User: The target is a DUF2591 domain-containing protein from Pseudomonas: MNTTAVKTQDLTGTALDWAMAMAVHDKVYCYPDGGLCPPEGTVSLNEDDNSLWTNIGGFHHGDRWSPSTDWNQTGPLIEKYQIALIPEAHDGLEGTVMSERWYADIYYNGGQQYTTEHCETPLTAACRAIVGANLGDTVSIPTELI

The starting antibody Fv, with heavy (HC) and light (LC) chains each numbered sequentially, is: VH: QVQLQESGPGLVKPSETLSLTCTVSGFSVSKYIWHWVRQAPGKGLEWLGVIDHDRSTEYNTPFTSRLTISVDTSKNQFSLKLSSVTAADTAVYYCARQEDPGLGHWGQGTLVTVSS VL: EIVLTQSPDFQSVTPKEKVTITCRASQSVNKYLHWYQQKPDQSPKLLIKHTDFLQSGIPSRFSGSGSGTDFTLTINSLEAEDAATYYCQQSKDLPFTFGQGTKLEIK

Backbone model:
């Protein structure tokens, strides 16, 4: 599987979701490309269609893994990592004007801080914060996901 | 790319055992989850059973006493044996690989006729 | 065992019209419901997995929706090549089960 280095602040869509799985679970399994049967509670990449799925074990299928677009998946992680989500505001002579962009702050390792750049959605900001804190400013992403 | 091919006798006598083999290419048979599905002529799809990477099996309820699914890793094959067949077992038999999720790869199917 | 009941069993449809096929489960399957297309003398082909995830190579006129017990496959502008039998299948519980099928024909 070929990879491409991508800045964390440029991650979107499935690439961001993949990086989130790496950040949260330390490994993404490949299926059906000959890997071991993935453990329950992990995430797999289906290389036939480039989709991400949770693993629930046995003969059953898991759910779509999409934290960058699904509040139900990412809400518990925002709570776990105590992420601050901050809307962008511009001050001027006629008062404060809010943009539709967001950024996130995350604190980790006993006081280190990671702050994202402005993002189009709060979930993107939250996910990039988690990825930045756990994986750094650049992530090696499977090339087919970019 | 995964390819599946069913093989076996097209004609089986009543009360005998129907035996089919699915030959898998492109991947190890022992690392994935494999299904058998059949379709009687002019009828719908009927799920028969499944075998996983640990060789655990589950069979559809009507078949629990007559159906065996097994794996031969040296030939990269998995197989179906259905004992005590009757005319009701006449069908096209498909092997399929479980995707995550769904059954995304199917063999071409092989017709098995149960007749005297 | 979870019984899947499709409606209709058969439908004759004019090209370019919208087609809706339903699948009702006897108990909740959450979103573990998949749709297959089968043309005469061919193997089934996975169209949509996990309720609404369209497979690669499947035209965008196909879509899926639903959750729990009620599911819908939609073809927004029917084409002649869509004449086939369609099956839903659940993977929530063993044994896995299929609906009885819906045959679509072109008028």
């Amino acid at each position: 599987m070929n990879t491409t280095a991508v800045k964390t602040q440029d991650l979107t869509g499935t690439a961001l979701d993949w990086a989130m799985a790496m950040a949260v679970h330390d490994k993404v399994y490949c299926y059906p490309d000959g890997g071991l049967c993935p453990p329950e509670g992990t995430v797999s990449l289906n290389e036939d269609d480039n989709s991400l799925w949770t693993n629930i074990g046995g003969f059953h299928h898991g759910d779509r893994w999409s934290p960058s677009t699904d509040w139900n998946q990412t809400g518990p992680l925002i709570e776990k990592y105590q992420i601050a989500l901050i809307p962008e505001a511009h001050d001027g002579l006629e008062g404060t004007v809010m943009s539709e962009r967001w950024y996130a702050d995350i604190y980790y390792n006993g006081g280190q801080q990671y702050t994202t750049e402005h993002c189009e959605t709060p979930l993107t900001a939250a996910c990039r914060a988690i990825v930045g804190a756990n994986l750094g400013d650049t992530v090696s992403i499977p090339t087919e996901l970019i | 790319q995964v390819q599946l091919q069913e093989s076996g006798p097209g004609l089986v006598k009543p009360s005998e055992t129907l035996s089919l083999t699915c030959t898998v290419s492109g991947f190890s048979v022992s690392k994935y989850i494999w299904h058998w599905v059949r379709q009687a002529p002019g009828k719908g799809l009927e799920w028969l059973g499944v075998i996983d990477h640990d060789r655990s099996t589950e069979y559809n309820t009507p078949f629990t006493s007559r159906l065996t699914i097994s794996v031969d890793t040296s030939k990269n094959q998995f197989s179906l044996k259905l004992s005590s067949v009757t005319a009701a077992d006449t069908a096209v038999y498909y092997c399929a690989r479980q995707e995550d999720p769904g059954l995304g790869h199917w063999g071409q199917g092989t017709l098995v006729t149960v007749s005297s | 065992e979870i019984v899947l009941t499709q409606s209709p069993d058969f439908q004759s449809v004019t090209p370019k019209e919208k087609v809706t096929i339903t699948c009702r489960a006897s108990q909740s399957v959450n979103k573990y419901l998949h749709w297959y297309q089968q043309k005469p003398d061919q193997s089934p082909k996975l169209l949509i997995k996990h309720t609404d995830f369209l497979q690669s190579g499947i035209p965008s006129r196909f879509s899926g929706s639903g959750s729990g017990t009620d599911f819908t496959l939609t073809i927004n502008s029917l084409e002649a090549e869509d004449a086939a039998t369609y099956y839903c299948q659940q993977s929530k519980d063993l044994p896995f089960t299929f609906g009885q099928g819906t045959k679509l024909e072109i008028k």

Reply: All structures and binding outcomes here are computed predictions, not measurements.

User: The first trial combines HC Q98L, HC G102S and LC L94H. HC Q98 hydrogen-bonds to target Y31 and F59 and rests against H61, the HC G102 backbone bonds to H61, and LC L94 touches F59. Does this variant enhance binding?

Reply: No, it reduces predicted binding, so the starting design remains the baseline. No reliable pose emerges. Leucine cannot make glutamine's side-chain hydrogen bond to the target F59 backbone, which may contribute.

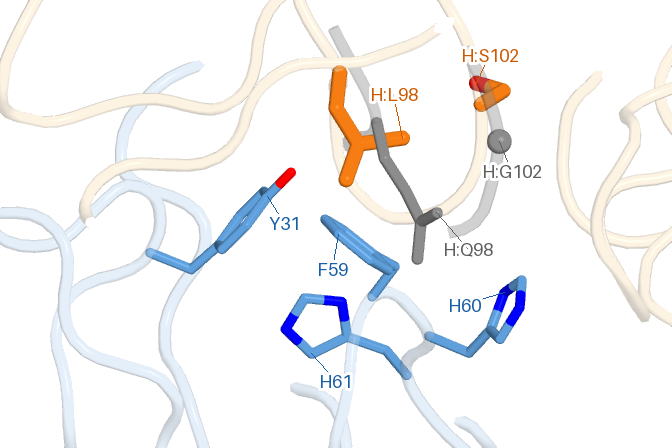
HC Q98L and HC G102S near target Y31, F59 and H61, with old side chains gray, new ones orange and target residues blue. Only one of the repeated predictions is pictured each time, with dashes for its possible hydrogen bonds; some don't hold up in repeat predictions, and the text doesn't count them.

User: HC E58 packs against target F59, while HC R97 touches target P32 and forms a salt bridge with D48. Determine whether binding rises after HC E58T and HC R97L.

Reply: No, it is predicted to fall, and the baseline stays. The new contacts are uncertain, but leucine has no charge to pair with target D48, and the shorter threonine may cover less of F59.

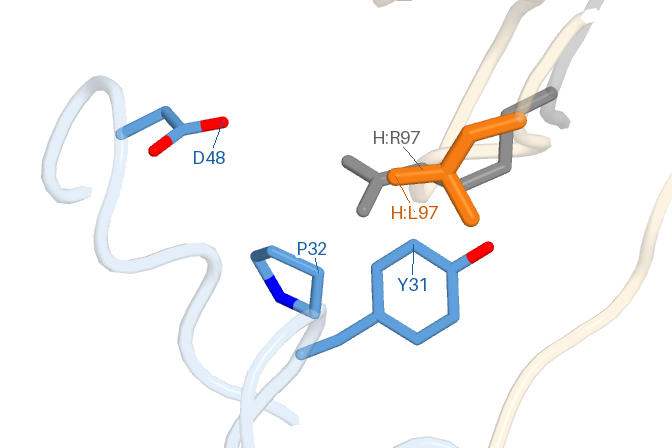
HC R97L beside target Y31, P32 and D48.

User: LC F53 lies against target S51, W53 and R64, and LC F96 grazes target F59. With LC F53V and LC F96W, does the binder become less sticky?

Reply: Yes, less sticky in the prediction, so neither is kept. The variant cannot be placed with confidence. Valine may lose the broad surface phenylalanine offers target W53 and R64, or tryptophan may crowd F59.

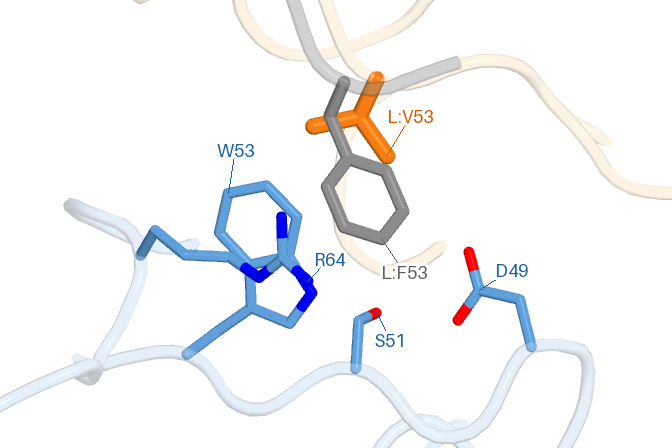
LC F53V among target D49, S51, W53 and R64.

User: HC I33 touches target F59, and HC D100 meets target W53 through packing and a backbone hydrogen bond. Is binding preserved, improved or reduced following HC I33L and HC D100E?

Reply: Preserved, as modelled, and the baseline is unchanged. HC L33 still touches target F59, and HC E100 lies against target Y31, W53 and H61, though HC Y32 loses its bond to the target P32 backbone. Both mutations conserve side-chain character, which probably explains the tolerance.

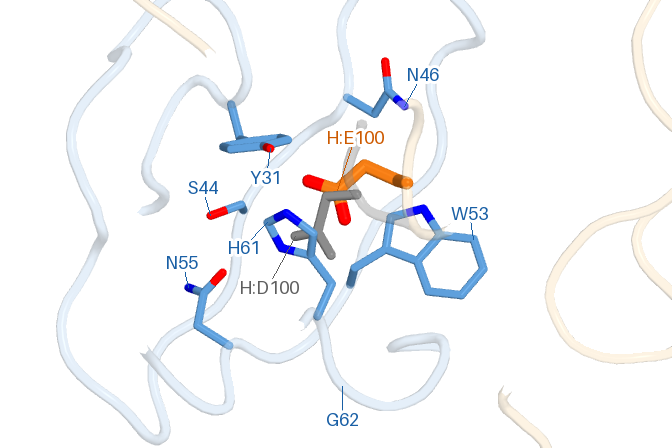
HC D100E with target Y31, N46, W53 and H61.

User: HC D52 contacts target F59, while the backbones of HC G102 and LC K92 bond to target H61 and H60, respectively. Is the variant with HC D52F, HC G102T and LC K92H stronger or weaker than the baseline?

Reply: Weaker by prediction, and it is set aside. There is no dependable structure to inspect. One possibility is that a branched threonine in place of glycine distorts the backbone facing target H61.

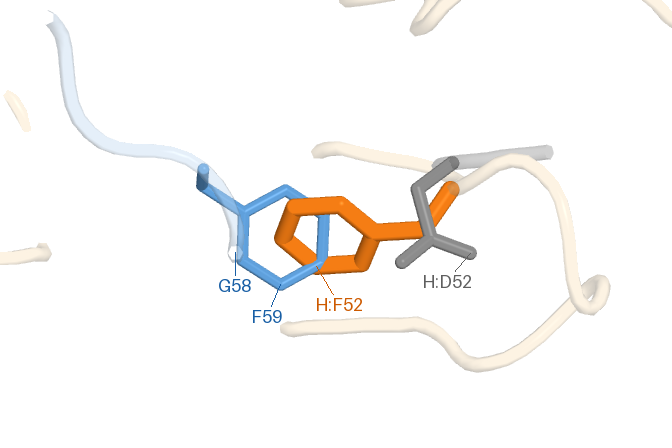
HC D52F laid onto the baseline pose, near target G58 and F59.

User: HC S56 only brushes target F59, whereas LC F53 packs against target S51, W53 and R64. Does HC S56T with LC F53P enhance binding?

Reply: No, it reduces computed binding, so the baseline holds. The pose is unresolved. Proline removes the aromatic ring and constrains the backbone of LC CDR2, making it a plausible cause, although the threonine may also matter.

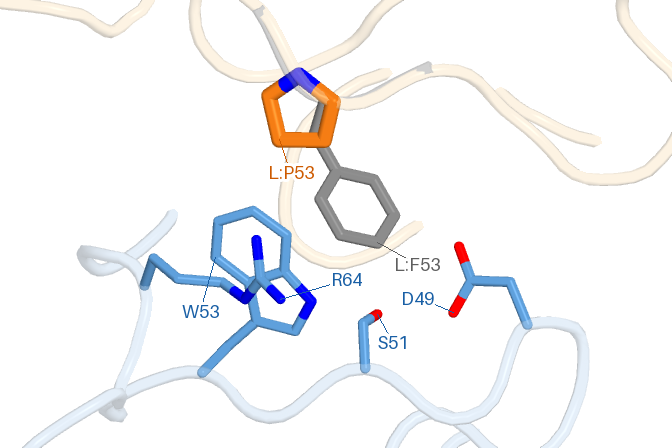
LC F53P overlaid on the baseline pose, beside target S51, W53 and R64.

User: HC P101 sits against target W53 and H61, and LC F53 also touches that tryptophan. Determine whether binding rises after HC P101A and LC F53V.

Reply: No, it is expected to fall, and the pair is dropped. No trustworthy pose results. Both mutations trim side chains around target W53, perhaps leaving it poorly covered. LC F53V has now accompanied two declines, though never alone.

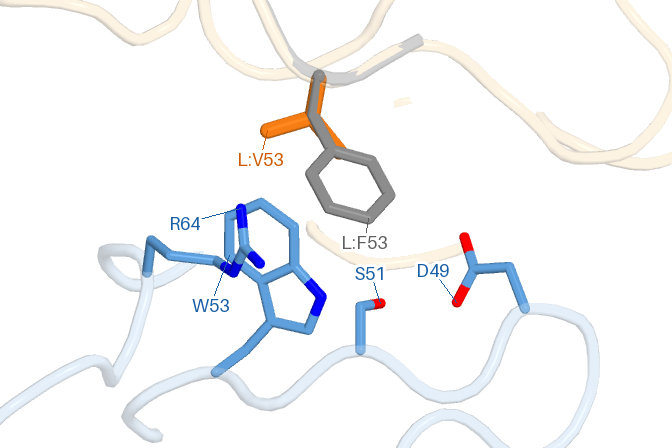
LC F53V placed on the baseline pose, with target S51, W53 and R64.

User: HC E99 bonds through its backbone to target H61 but sits near the like-charged D48, and HC P101 touches target W53 and H61. With HC E99I and HC P101A, does the binder become less sticky?

Reply: No, it is predicted to become stickier, and this is the new baseline. HC I99 lightly touches target Y31, N46 and D48, and HC A101 grazes target H61 and G62. HC D100 gains packing and a hydrogen bond with target N46, while nearing the acidic D49. The loop may settle more favorably, with less repulsion from D48, but neither mutation can be credited alone.

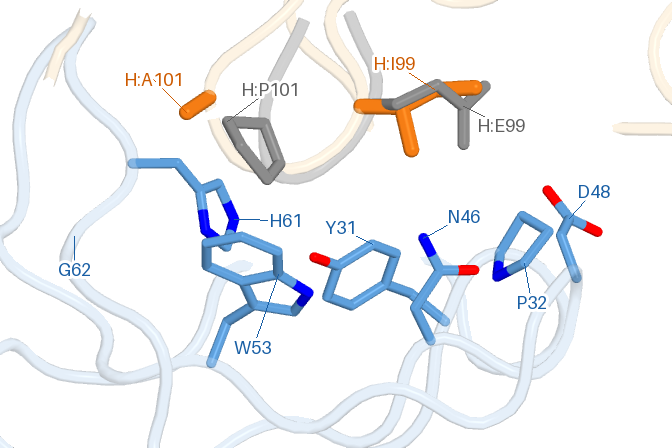
HC E99I and HC P101A near target Y31, N46, D48, W53 and H61.

User: HC Y32 packs against target Y31, P32 and G35, HC R97 pairs with target D48, and HC D100 hydrogen-bonds to target Y31, N46 and W53. Is binding preserved, improved or reduced following HC Y32I, HC R97S and HC D100K?

Reply: Greatly reduced in the prediction, so none carries forward. The geometry is uncertain, but an aromatic ring, a salt-bridge partner and a hydrogen-bond acceptor disappear together. That probably outweighs any attraction between lysine and target D49.

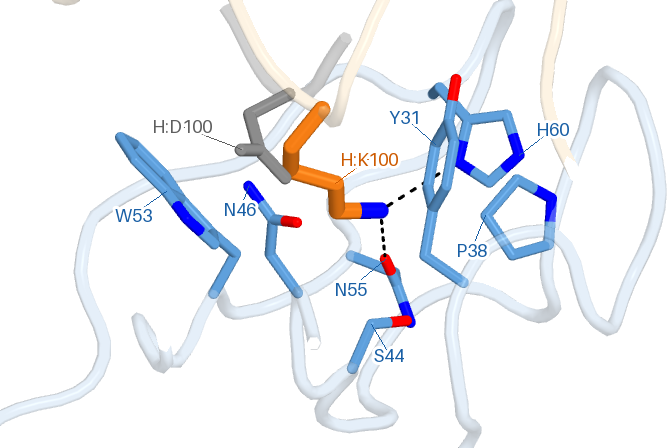
HC D100K among target Y31, N46 and W53.

User: HC H53 rests on target C37, and the LC S91 backbone bonds to target H60. Is the variant with HC H53A and LC S91D stronger or weaker than the baseline?

Reply: Far stronger, as modelled, and it becomes the baseline. HC A53 touches target G35, while LC D91 keeps the backbone bond and adds a hydrogen bond to target H61. HC I99 and HC A101 pack more closely, although LC Y32 loses its packing on target D63, LC D52 its salt bridge with R64, and LC K92 its bond to H60. Aspartate suits a histidine partner, which may explain the gain, but the two mutations are not separated.

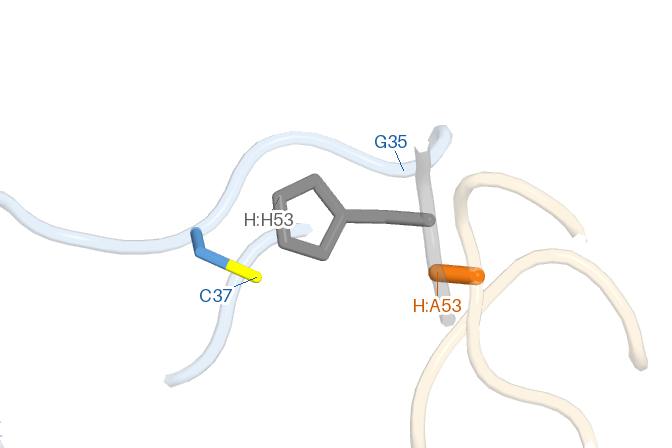
HC H53A beside target G35 and C37.

User: HC S56 skims target F59, and LC F53 now contacts target D49, S51 and R64. Does HC S56W with LC F53K enhance binding?

Reply: No, it sharply reduces predicted binding, and the baseline stands. Without a reliable pose, the reasons are tentative: lysine replaces a flat ring with a positive charge near target R64, and tryptophan may be too bulky beside F59.

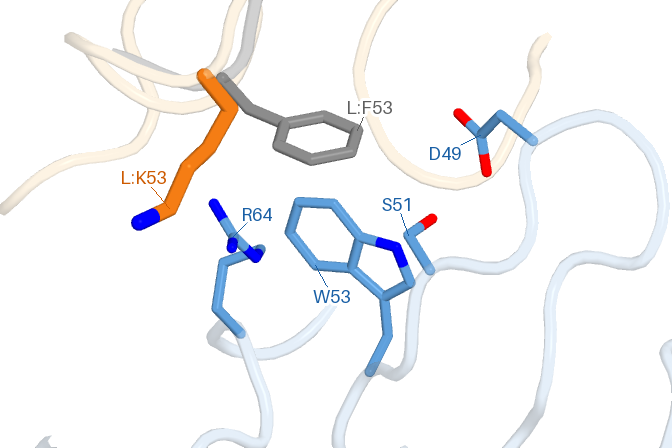
LC F53K superimposed on the baseline pose, near target D49, S51 and R64.

User: HC I99 touches target Y31, N46 and D48, HC D100 hydrogen-bonds to target N46, S51 and W53, and LC F53 meets target D49, S51 and R64. Determine whether binding rises after HC I99D, HC D100F and LC F53V.

Reply: No, computed binding falls steeply, so all three are discarded. The new contacts cannot be assigned. Phenylalanine cannot reproduce aspartate's side-chain hydrogen bonds, valine offers less surface, and HC D99 might hold its charge too near target D48.

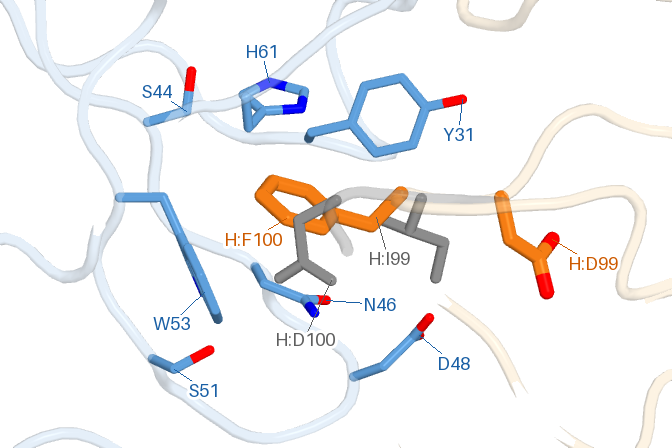
HC I99D and HC D100F with target Y31, N46, D48 and W53.

User: HC A53 touches target G35, while HC D54 has no consistent target contact. With HC A53G and HC D54P, does the binder become less sticky?

Reply: Yes, much less sticky by prediction, leaving the baseline in place. Neither new residue holds a steady contact. LC H50 gains a bond to the target G62 backbone, and LC D91 loses its bond to target H61. Glycine followed by proline may reshape HC CDR2, but the contacts do not fully explain so large a drop.

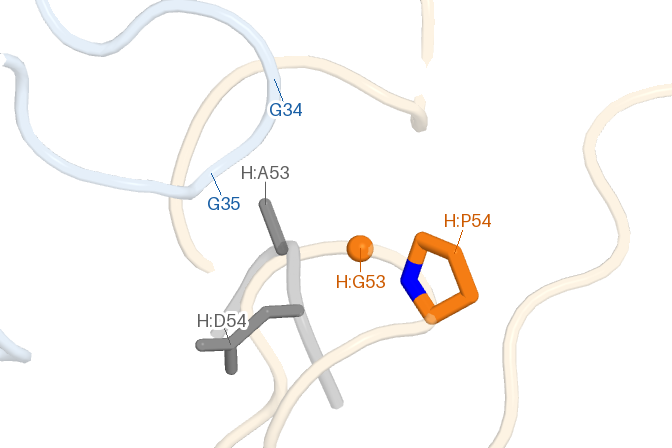
HC A53G and HC D54P near target G34 and G35.

User: HC I99 lies against target Y31, N46 and D48, and HC D100 bonds to target N46, S51 and W53. Is binding preserved, improved or reduced following HC I99P and HC D100G?

Reply: Reduced by a wide margin, as modelled, and neither is retained. HC P99 packs only against target D48, and HC G100 just brushes target Y31, N46 and H61. LC D91 again loses its bond to H61, while LC Y32 gains contact with target I56 and LC H50 bonds to G62. Losing the HC D100 hydrogen bonds is a likely cost.

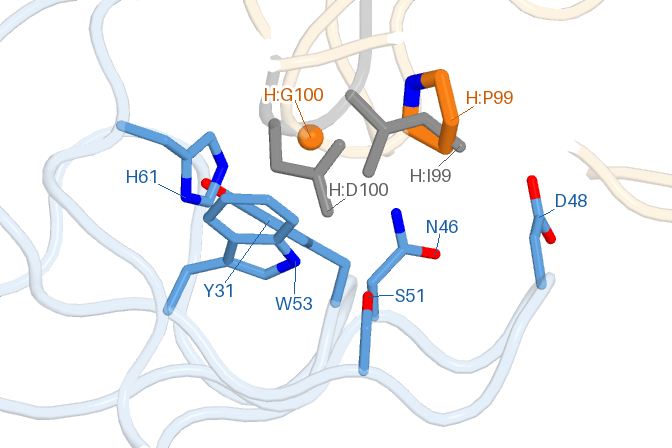
HC I99P and HC D100G among target Y31, N46, D48 and W53.

User: HC S28 and LC D52 make no lasting target contact, while HC I99 touches target Y31, N46 and D48. Is the variant with HC S28T, HC I99L and LC D52F stronger or weaker than the baseline?

Reply: Far weaker in the prediction, so the baseline remains. No convincing pose emerges, and the old contacts explain little. Leucine's different branching or the added phenylalanine might disturb a binding loop.

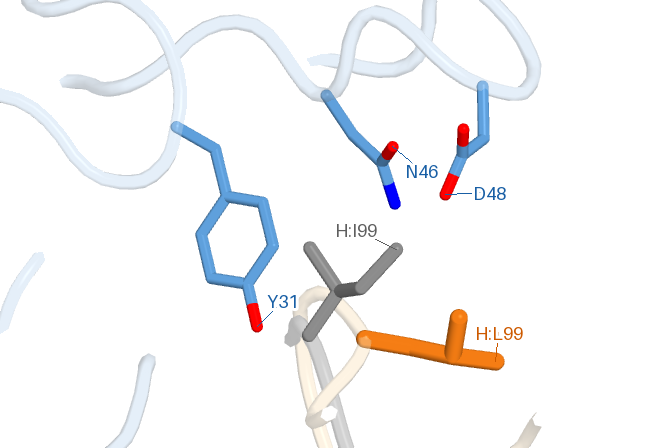
HC I99L beside target Y31, N46 and D48.

User: HC S30 grazes target G35, HC Q98 bonds to the target F59 backbone, and framework residue LC K49 pairs with target D49 and touches W53. Do HC S30R, HC Q98H and LC K49Q enhance binding?

Reply: No, they greatly reduce expected binding and are not kept. The arrangement is uncertain, but neutral glutamine cannot maintain the salt bridge, and histidine may miss the bond to target F59.

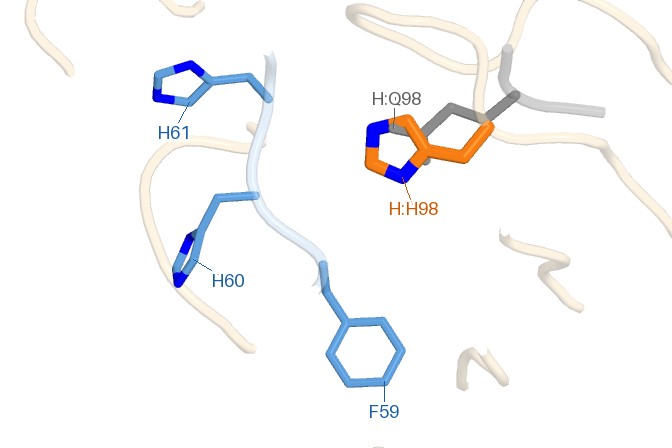
HC Q98H with target F59, H60 and H61.

User: HC A53 touches target G35, HC S56 brushes target F59, and HC I99 packs against target Y31, N46 and D48. Determine whether binding rises after HC A53H, HC S56N and HC I99E.

Reply: Yes, predicted binding rises, making this the baseline. HC H53 rests on target C37 again, HC N56 grazes target F59, and HC E99 lightly touches target Y31 and L36. HC K31 gains a backbone-to-backbone bond with target L36, and HC Y32 bonds to the target P32 backbone and touches G35. HC R97 loses its salt bridge, and HC D100 its packing on target N46. A closer fit along the target's P32 to C37 loop may outweigh those losses, and the restored glutamate no longer appears close to D48.

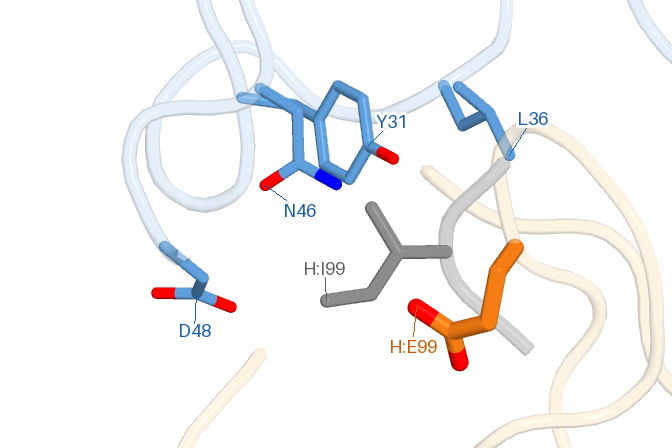
HC I99E near target Y31, L36, N46 and D48.

User: Which design ranks best overall, and what does this target want from a binder?

Reply: The best is that latest baseline: VH: QVQLQESGPGLVKPSETLSLTCTVSGFSVSKYIWHWVRQAPGKGLEWLGVIDHDRNTEYNTPFTSRLTISVDTSKNQFSLKLSSVTAADTAVYYCARQEDAGLGHWGQGTLVTVSS VL: EIVLTQSPDFQSVTPKEKVTITCRASQSVNKYLHWYQQKPDQSPKLLIKHTDFLQSGIPSRFSGSGSGTDFTLTINSLEAEDAATYYCQQDKDLPFTFGQGTKLEIK

It differs from the start by HC S56N, HC P101A and LC S91D. It is predicted to bind far better, with moderate confidence in the modelled interface.

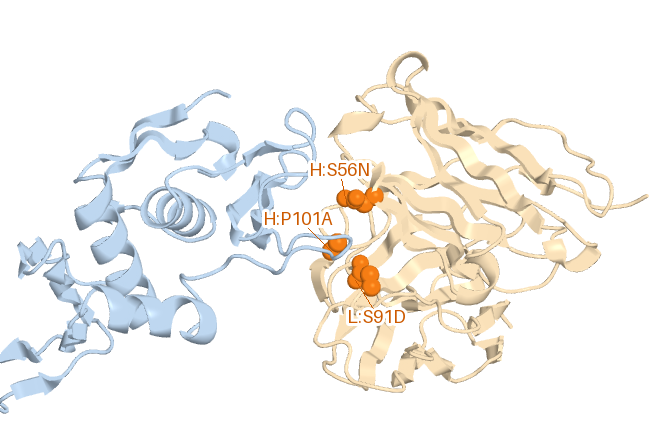
The whole final complex, with the target pale blue, the binder pale orange and side chains that differ from the start as orange spheres.

The predictions favor surrounding target W53 with an acidic hydrogen-bond acceptor at HC 100, an aromatic ring at LC 53, and packing from HC A101, LC H50 and LC K49, whose positive charge also pairs with target D49. Target F59 lies against HC V50, HC D52, HC E58 and LC F96, while glutamine at HC 98 bonds to its backbone. Aspartate at LC 91 appears to suit target H61. HC K31 and HC Y32 hold the target's P32 to L36 stretch through packing and hydrogen bonds, and LC Y32 bonds to target D63.

HC 53 and HC 99 depend on context: improved variants carry histidine or alanine at the former, and glutamate or isoleucine at the latter. The predictions disfavor variants that remove the HC 100 acid or the LC 53 ring, replace HC Q98, HC R97 or LC K49, enlarge HC G102, or add proline to the binding loops. Because every trial combines mutations, these preferences are inferences about individual positions.